Side-chain swaps in a minibinder against a cofactor biosynthesis protein

The target is the dinitrogenase iron-molybdenum cofactor biosynthesis protein from Sulfuricurvum.

Target sequence: MHQRIVFPTNEHHGLLSKRDAHFGRANFYTVVKIGADGTIEDVAVVKNEGHKESGCGGAVENICALGADALIVSGIGGSPLKGFAQKGLSVYYDNTSFNVQQSLLAFLDKQLPKMQPEMSCSHH

Starting binder: MSLLALFEYIFRELKKRLYTEDVSVEDLESLKEAYFEVGDDSAEKSSKKDRRRIERMMREMAKIFREQMKEAEKREKKNNQ

Modelled complex:
């Protein structure tokens, strides 16, 4: 089974990149592709062109367009979380890893909780 | 996936990038700092055997960074002439 995992990052340094706490304002999205054998098949860095836009709706569309199975965040509002859920993208929480390498290991070890949407949380 | 396996992936991919791209002085400094921070952390958390392998990769990368920094500085000086 292949997995594509997205990390919002401040840098274009692949697995070495520091994570950005603000998924919508991140300078980059670092996309890690895990092959069926659990090895890394690819690490791609995509510049966040939606960084110029206000609001969470554009970020949800841009991230979903990456074709990812999972998004790793340090925080997310209710509205964008609902947006990801509607698009079938699973969102996981990591508030302790500072770089992609650490967060990826935690994710693959099943240590990151999956976030569920909640009602009436609105962010612009 | 082990810390050693992940660090070996990072080592191979960074080495490839440094030899195939003209990386700026600014990016080399940032990559160097990040690489050794990750390397130190990975070595600390690894078995004695795996730590020795990580440290060997770190010593090789330190040499590569020194060489690539010289080439990048030379390139940037030439571009300013």
């Amino acid at each position: 089974m292949h997995q594509r995992i997205v990390f919002p990052t401040n840098e274009h340094h692949g697995l070495l990149s520091k994570r950005d706490a603000h998924f919508g304002r991140a300078n980059f999205y670092t996309v890690v592709k895990i092959g069926a054998d659990g090895t890394i098949e690819d690490v791609a860095v995509v510049k966040n062109e939606g960084h110029k836009e206000s609001g969470c709706g554009g970020a949800v569309e841009n991230i979903c367009a990456l074709g990812a199975d999972a998004l790793i965040v340090s925080g997310i509002g209710g509205s964008p979380l609902k947006g990801f859920a509607q698009k079938g993208l699973s969102v996981y929480y990591d508030n302790t890893s500072f770089n992609v390498q650490q967060s990826l290991l935690a994710f693959l070890d099943k240590q990151l909780p999956k976030m569920q949407p909640e009602m009436s949380c609105s962010h612009h | 996936m082990s810390l050693l396996a992940l660090f070996e992936y990072i080592f191979r991919e960074l080495k490839k990038r440094l030899y195939t791209e003209d990386v700026s002085v600014e990016d080399l400094e940032s990559l160097k700092e990040a690489y050794f921070e990750v390397g130190d952390d990975s070595a600390e958390k690894s078995s004695k055997k795996d730590r020795r392998r990580i440290e060997r990769m770190m010593r090789e990368m330190a040499k590569i960074f020194r060489e690539q920094m010289k080439e990048a500085e030379k390139r940037e000086k030439k571009n300013n002439q």

Every structure and outcome here is a computed prediction, and none has been tested by experiment.

The first candidate swaps V to I at position 38, in the binder's second helix, where valine rests against target L16 and Q101. The prediction puts it level with the starting design, which remains the current lead. Isoleucine keeps these contacts and reaches target N99, so the extra carbon seems to fit without adding much.

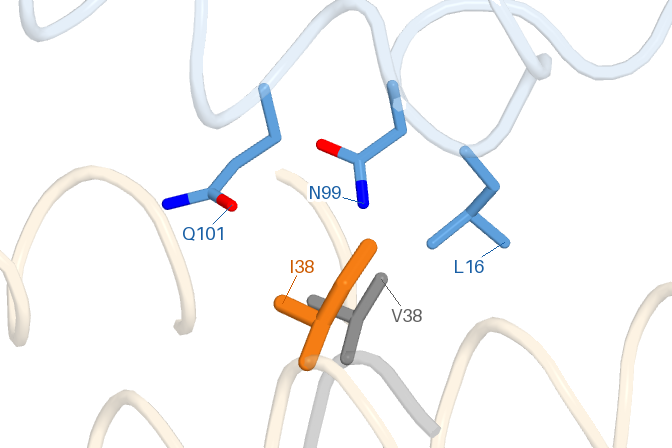
V to I at position 38 beside target L16, N99 and Q101, with the old side chain gray, the new one orange and the target blue. Here and below, any dashes link polar atoms that lie close in one sampled model; the description keeps to bonds found in a majority of the models.

Next comes E to D at position 76, a third-helix site with no lasting target contact. The result is essentially a tie, and the lead stays. Aspartate carries the same charge and is equally uninvolved in the interface.

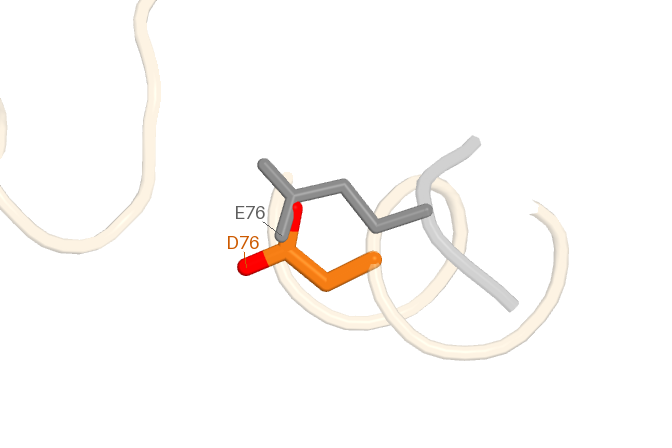
E to D at position 76, with no target residue near enough to draw.

One candidate combines M to F at position 1, I to M at position 10 and D to E at position 41. Binder M1, in the terminal loop, lies on target T39 and I40. First-helix I10 meets target L15, L16 and Q101, and second-helix D41 grazes target Q102. This design comes out far behind in the prediction. Phenylalanine spreads onto target G38, L105 and L108, while the other new residues keep the old partners. The contacts do not explain the drop, and no single swap can be blamed.

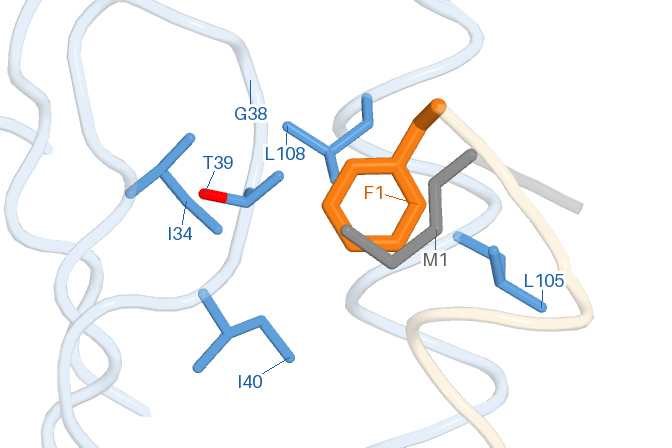
M to F at position 1, with target I34, G38, T39, I40, L105 and L108.

In the first helix, L to V at position 6 replaces a leucine that touches target Q101 and L105. The candidate comes out ahead in the prediction and becomes the current lead. Valine keeps L105 and trades Q101 for target I40. A shorter hydrophobic side chain may let the helix settle more comfortably against these nonpolar residues.

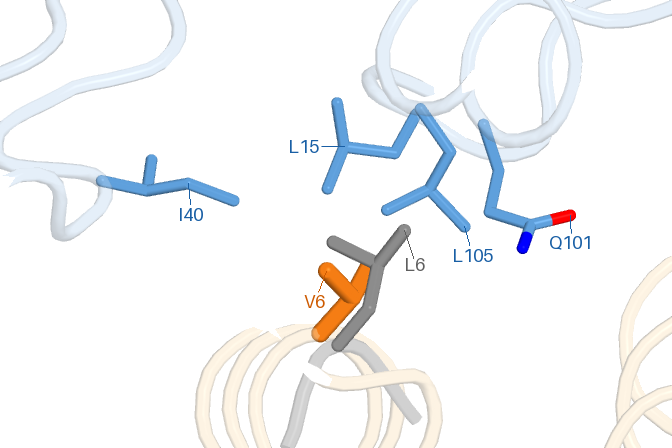
L to V at position 6, among target L15, I40, Q101 and L105.

The following candidate makes R to E at position 17, E to M at position 37 and S to I at position 42. Binder R17, in the first helix, hydrogen-bonds to target H12, including its backbone. In the second helix, E37 leans on target F98 and S42 brushes target Q101. Together the swaps fall behind the lead. Positions 37 and 42 keep their partners, but E17 has no steady contact and binder V6 leaves target I40. Glutamate cannot donate hydrogen bonds as arginine does, a plausible but unisolated cause.

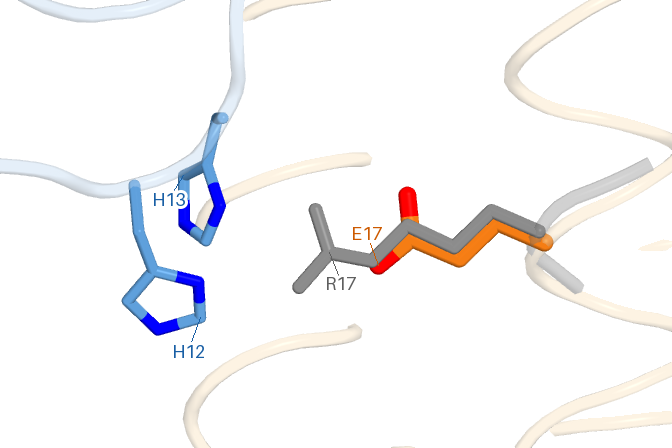
R to E at position 17, near target H12 and H13.

L to M at position 31 is then joined by V to I at position 38 and R to K at position 51. Second-helix L31 sits against target H13, V38 against target L16 and Q101, and third-helix R51 has no regular partner. In the prediction this candidate comes out ahead, and all three swaps enter the current lead. M31 stays on H13, I38 adds target N99, and K51 remains out of contact. Flexible methionine may fit the histidine well, but the credit cannot be divided, and isoleucine alone made no clear difference earlier.

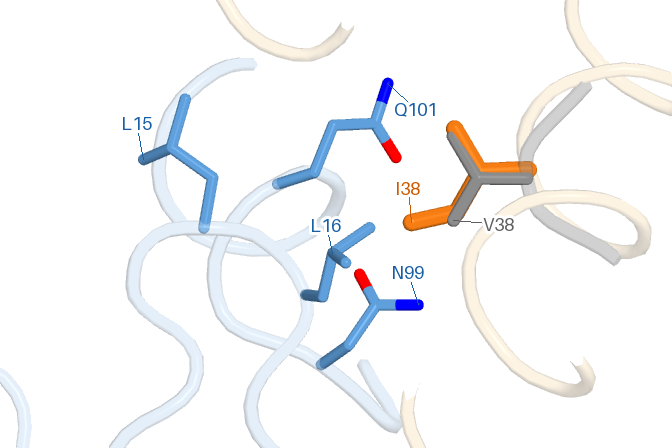
V to I at position 38, with target L15, L16, N99 and Q101.

I to L at position 38 rearranges the side chain that now spans target L16, N99 and Q101. It comes out behind, so isoleucine stays. Leucine retains only Q101. Since the two are the same size, shape probably matters: valine and isoleucine branch next to the backbone, and both reach L16.

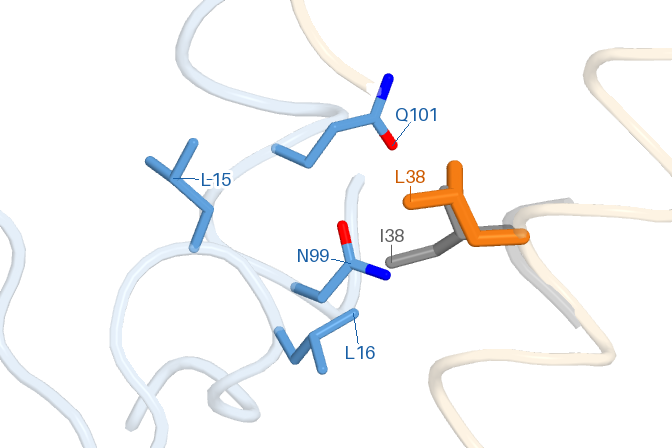
I to L at position 38, with target L15, L16, N99 and Q101.

Y to F at position 9 removes a hydroxyl from the first helix. In the current lead, this tyrosine lies against target L15, I40 and V43 and hydrogen-bonds to the V43 backbone. The prediction barely separates the two designs, and tyrosine is kept. Phenylalanine loses the bond but preserves the packing, suggesting that the ring does most of the work.

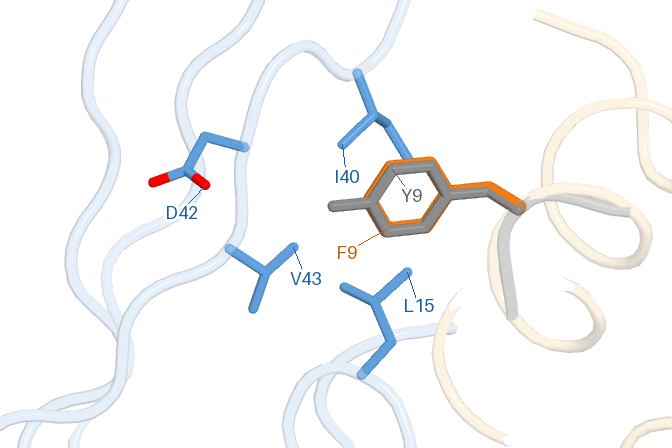
Y to F at position 9, beside target L15, I40, D42 and V43.

Another candidate makes Y to K at position 9, R to L at position 17 and M to Q at position 31. The old residues engage the target's L15, I40 and V43 patch, its H12 and its H13, respectively. This one lands far behind, and its placement on the target is too uncertain to read contacts from. Putting a charge on a hydrophobic patch while removing arginine's hydrogen-bond donors could account for that, though the effects cannot be separated.

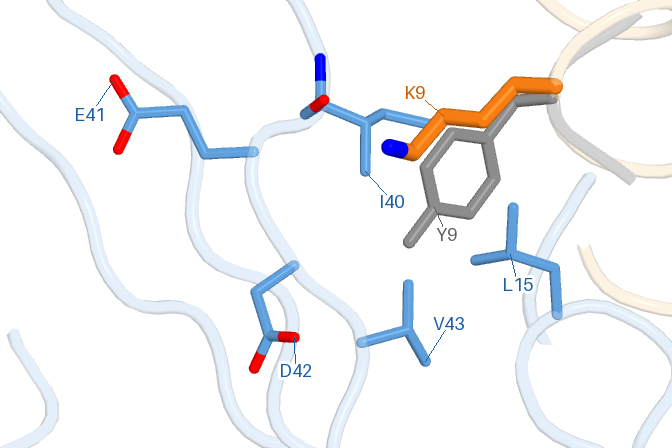
Y to K at position 9, laid onto the earlier design's pose, with target L15, I40, E41, D42 and V43.

D to H at position 27 alters a second-helix aspartate that hydrogen-bonds to target H12 and touches H13. The candidate trails the lead in the prediction. Histidine keeps both interactions and also presses against H12, while binder M31 gains target L16. These contacts do not account for the decline, although a small acidic group may suit the target's histidines better than another ring.

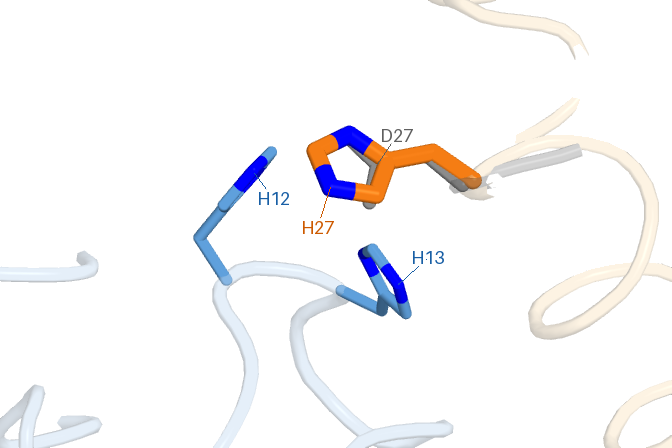
D to H at position 27, next to target H12 and H13.

Y to M at position 9 puts a flexible chain in place of the ring on target L15, I40 and V43. It comes out far behind. Methionine holds only I40, and the helix's contacts shift. Binder M1 leaves target T39 and I40, and V6 leaves I40 and picks up Q101. Binder E13 and R17 now reach target V43. Hydrophobicity alone appears insufficient, perhaps because a broad ring also keeps the helix in position.

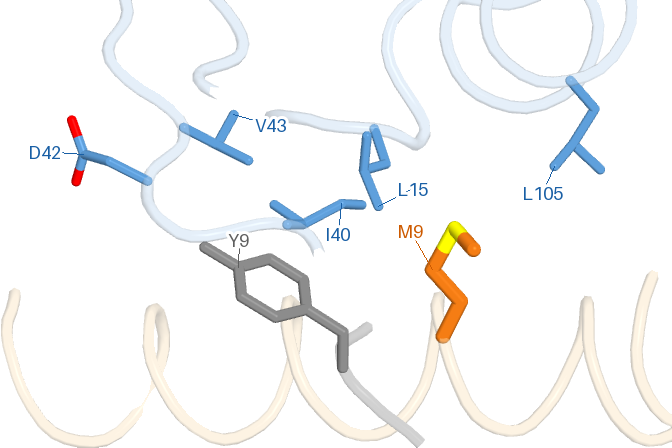
Y to M at position 9, with target L15, I40, D42, V43 and L105.

L to F at position 3 enlarges a first-helix residue that only skims target Q101 and L105 in the current lead. The predicted standing hardly moves, and leucine stays. Phenylalanine rests on L105, so this edge of the interface seems to have room for a ring without rewarding it.

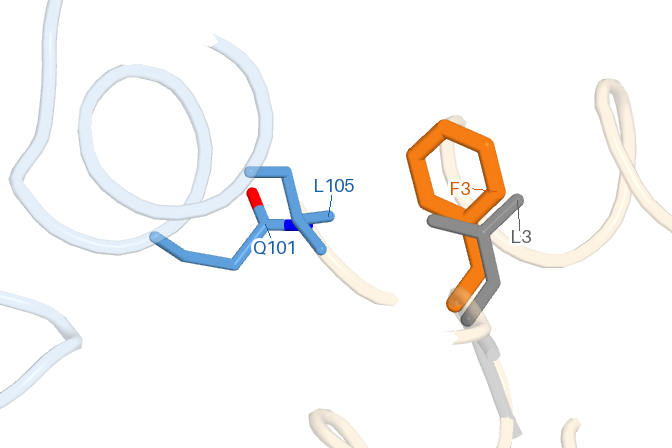
L to F at position 3, near target Q101 and L105.

With I to F at position 38, a ring replaces the branched side chain on target L16, N99 and Q101. The prediction places it far behind. Phenylalanine touches Q101 and L105 but loses L16 and N99. Binder Y35 also leaves L16, and binder S30 switches its hydrogen bond from target H13 to E11. The ring is probably too bulky and nudges the second helix out of place.

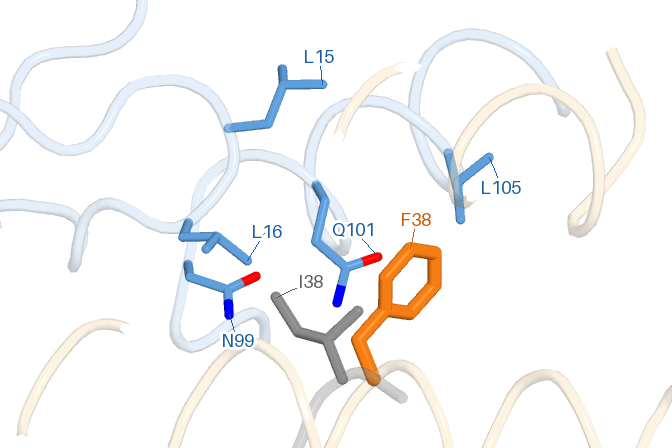
I to F at position 38, with target L15, L16, N99, Q101 and L105.

Y to S at position 9 keeps a hydroxyl but removes the ring that covers target L15, I40 and V43. This candidate comes out far behind in the prediction. Serine reaches only I40. Binder V6 loses target I40, S30 its bond to H13 and Y35 its contact with L16, although M1 gains G38 and M31 gains L16. Alongside the phenylalanine and methionine results, this points to the aromatic ring as the important feature.

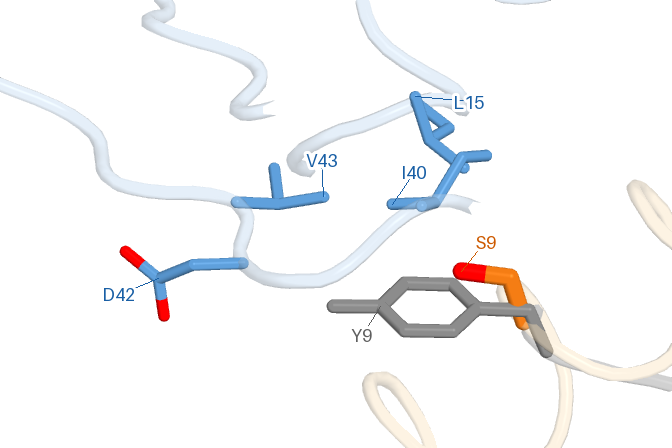
Y to S at position 9, with target L15, I40, D42 and V43.

L to E at position 3, L to F at position 14 and A to M at position 34 arrive together. Binder L3 skims target Q101 and L105, while first-helix L14 and second-helix A34 both meet target L16. The combination finishes far behind the lead. Yet E3 hydrogen-bonds to Q101, F14 adds target H13, M34 adds target E11, H13 and K18, and binder M1 reaches L108. Crowding around L16 is possible, but the contacts identify no culprit.

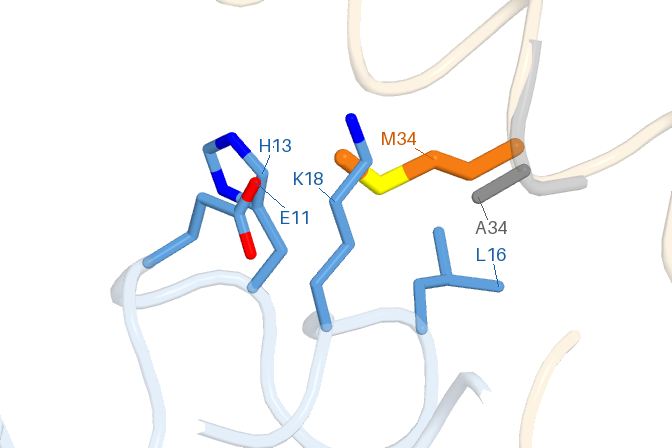
A to M at position 34, with target E11, H13, L16 and K18.

R to V at position 17 changes only the arginine that hydrogen-bonds to target H12. It comes out far behind in the prediction. Valine makes no lasting contact, and a new bond from binder S30 to target E11 does not compensate. Arginine's reach and hydrogen-bond donors likely matter, which also fits the candidates carrying glutamate or leucine here.

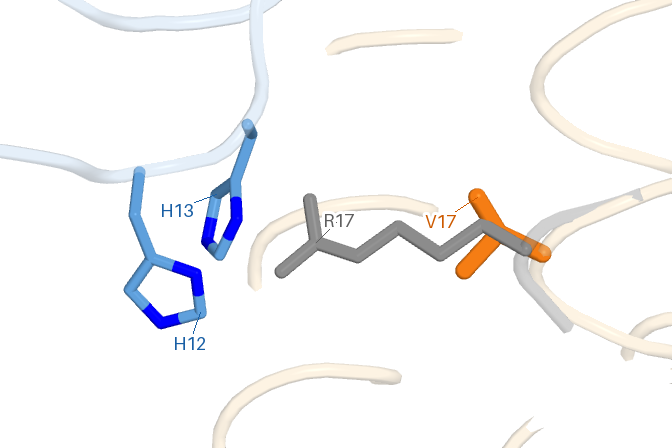
R to V at position 17, near target H12 and H13.

The best design overall carries L to V at position 6, L to M at position 31, V to I at position 38 and R to K at position 51. It comes out ahead of the start, with a confidently predicted interface.

Final binder: MSLLAVFEYIFRELKKRLYTEDVSVEDLESMKEAYFEIGDDSAEKSSKKDKRRIERMMREMAKIFREQMKEAEKREKKNNQ

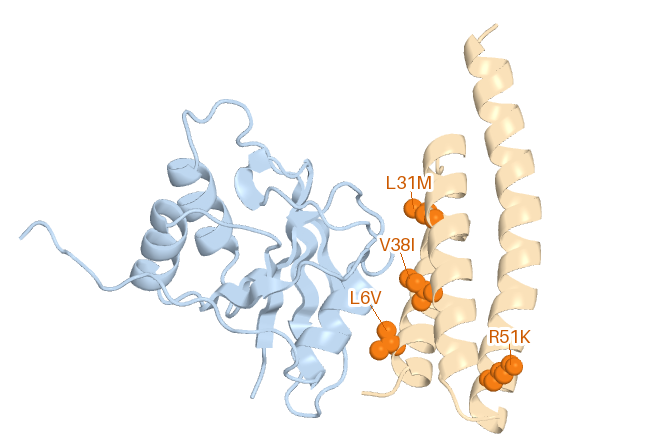
The final complex, with the target pale blue, the binder pale orange and the side chains that differ from the start as orange spheres.

For this target, the predictions favor an aromatic ring at binder position 9 over target L15, I40 and V43, with compact valine nearby at position 6. They favor arginine at 17 and aspartate at 27 for hydrogen bonding to target H12, and isoleucine or valine at 38 against target L16 and Q101. Binder I10, L14, A34 and Y35 surround L16, S30 and M31 meet target H13, and M1 covers target T39 and I40, though none of these is tested alone.

The predictions argue against losing the ring at 9 or the arginine at 17, against leucine or phenylalanine at 38, and against histidine at 27. Larger side chains that simply touch more of the target are no reliable route to better predicted binding.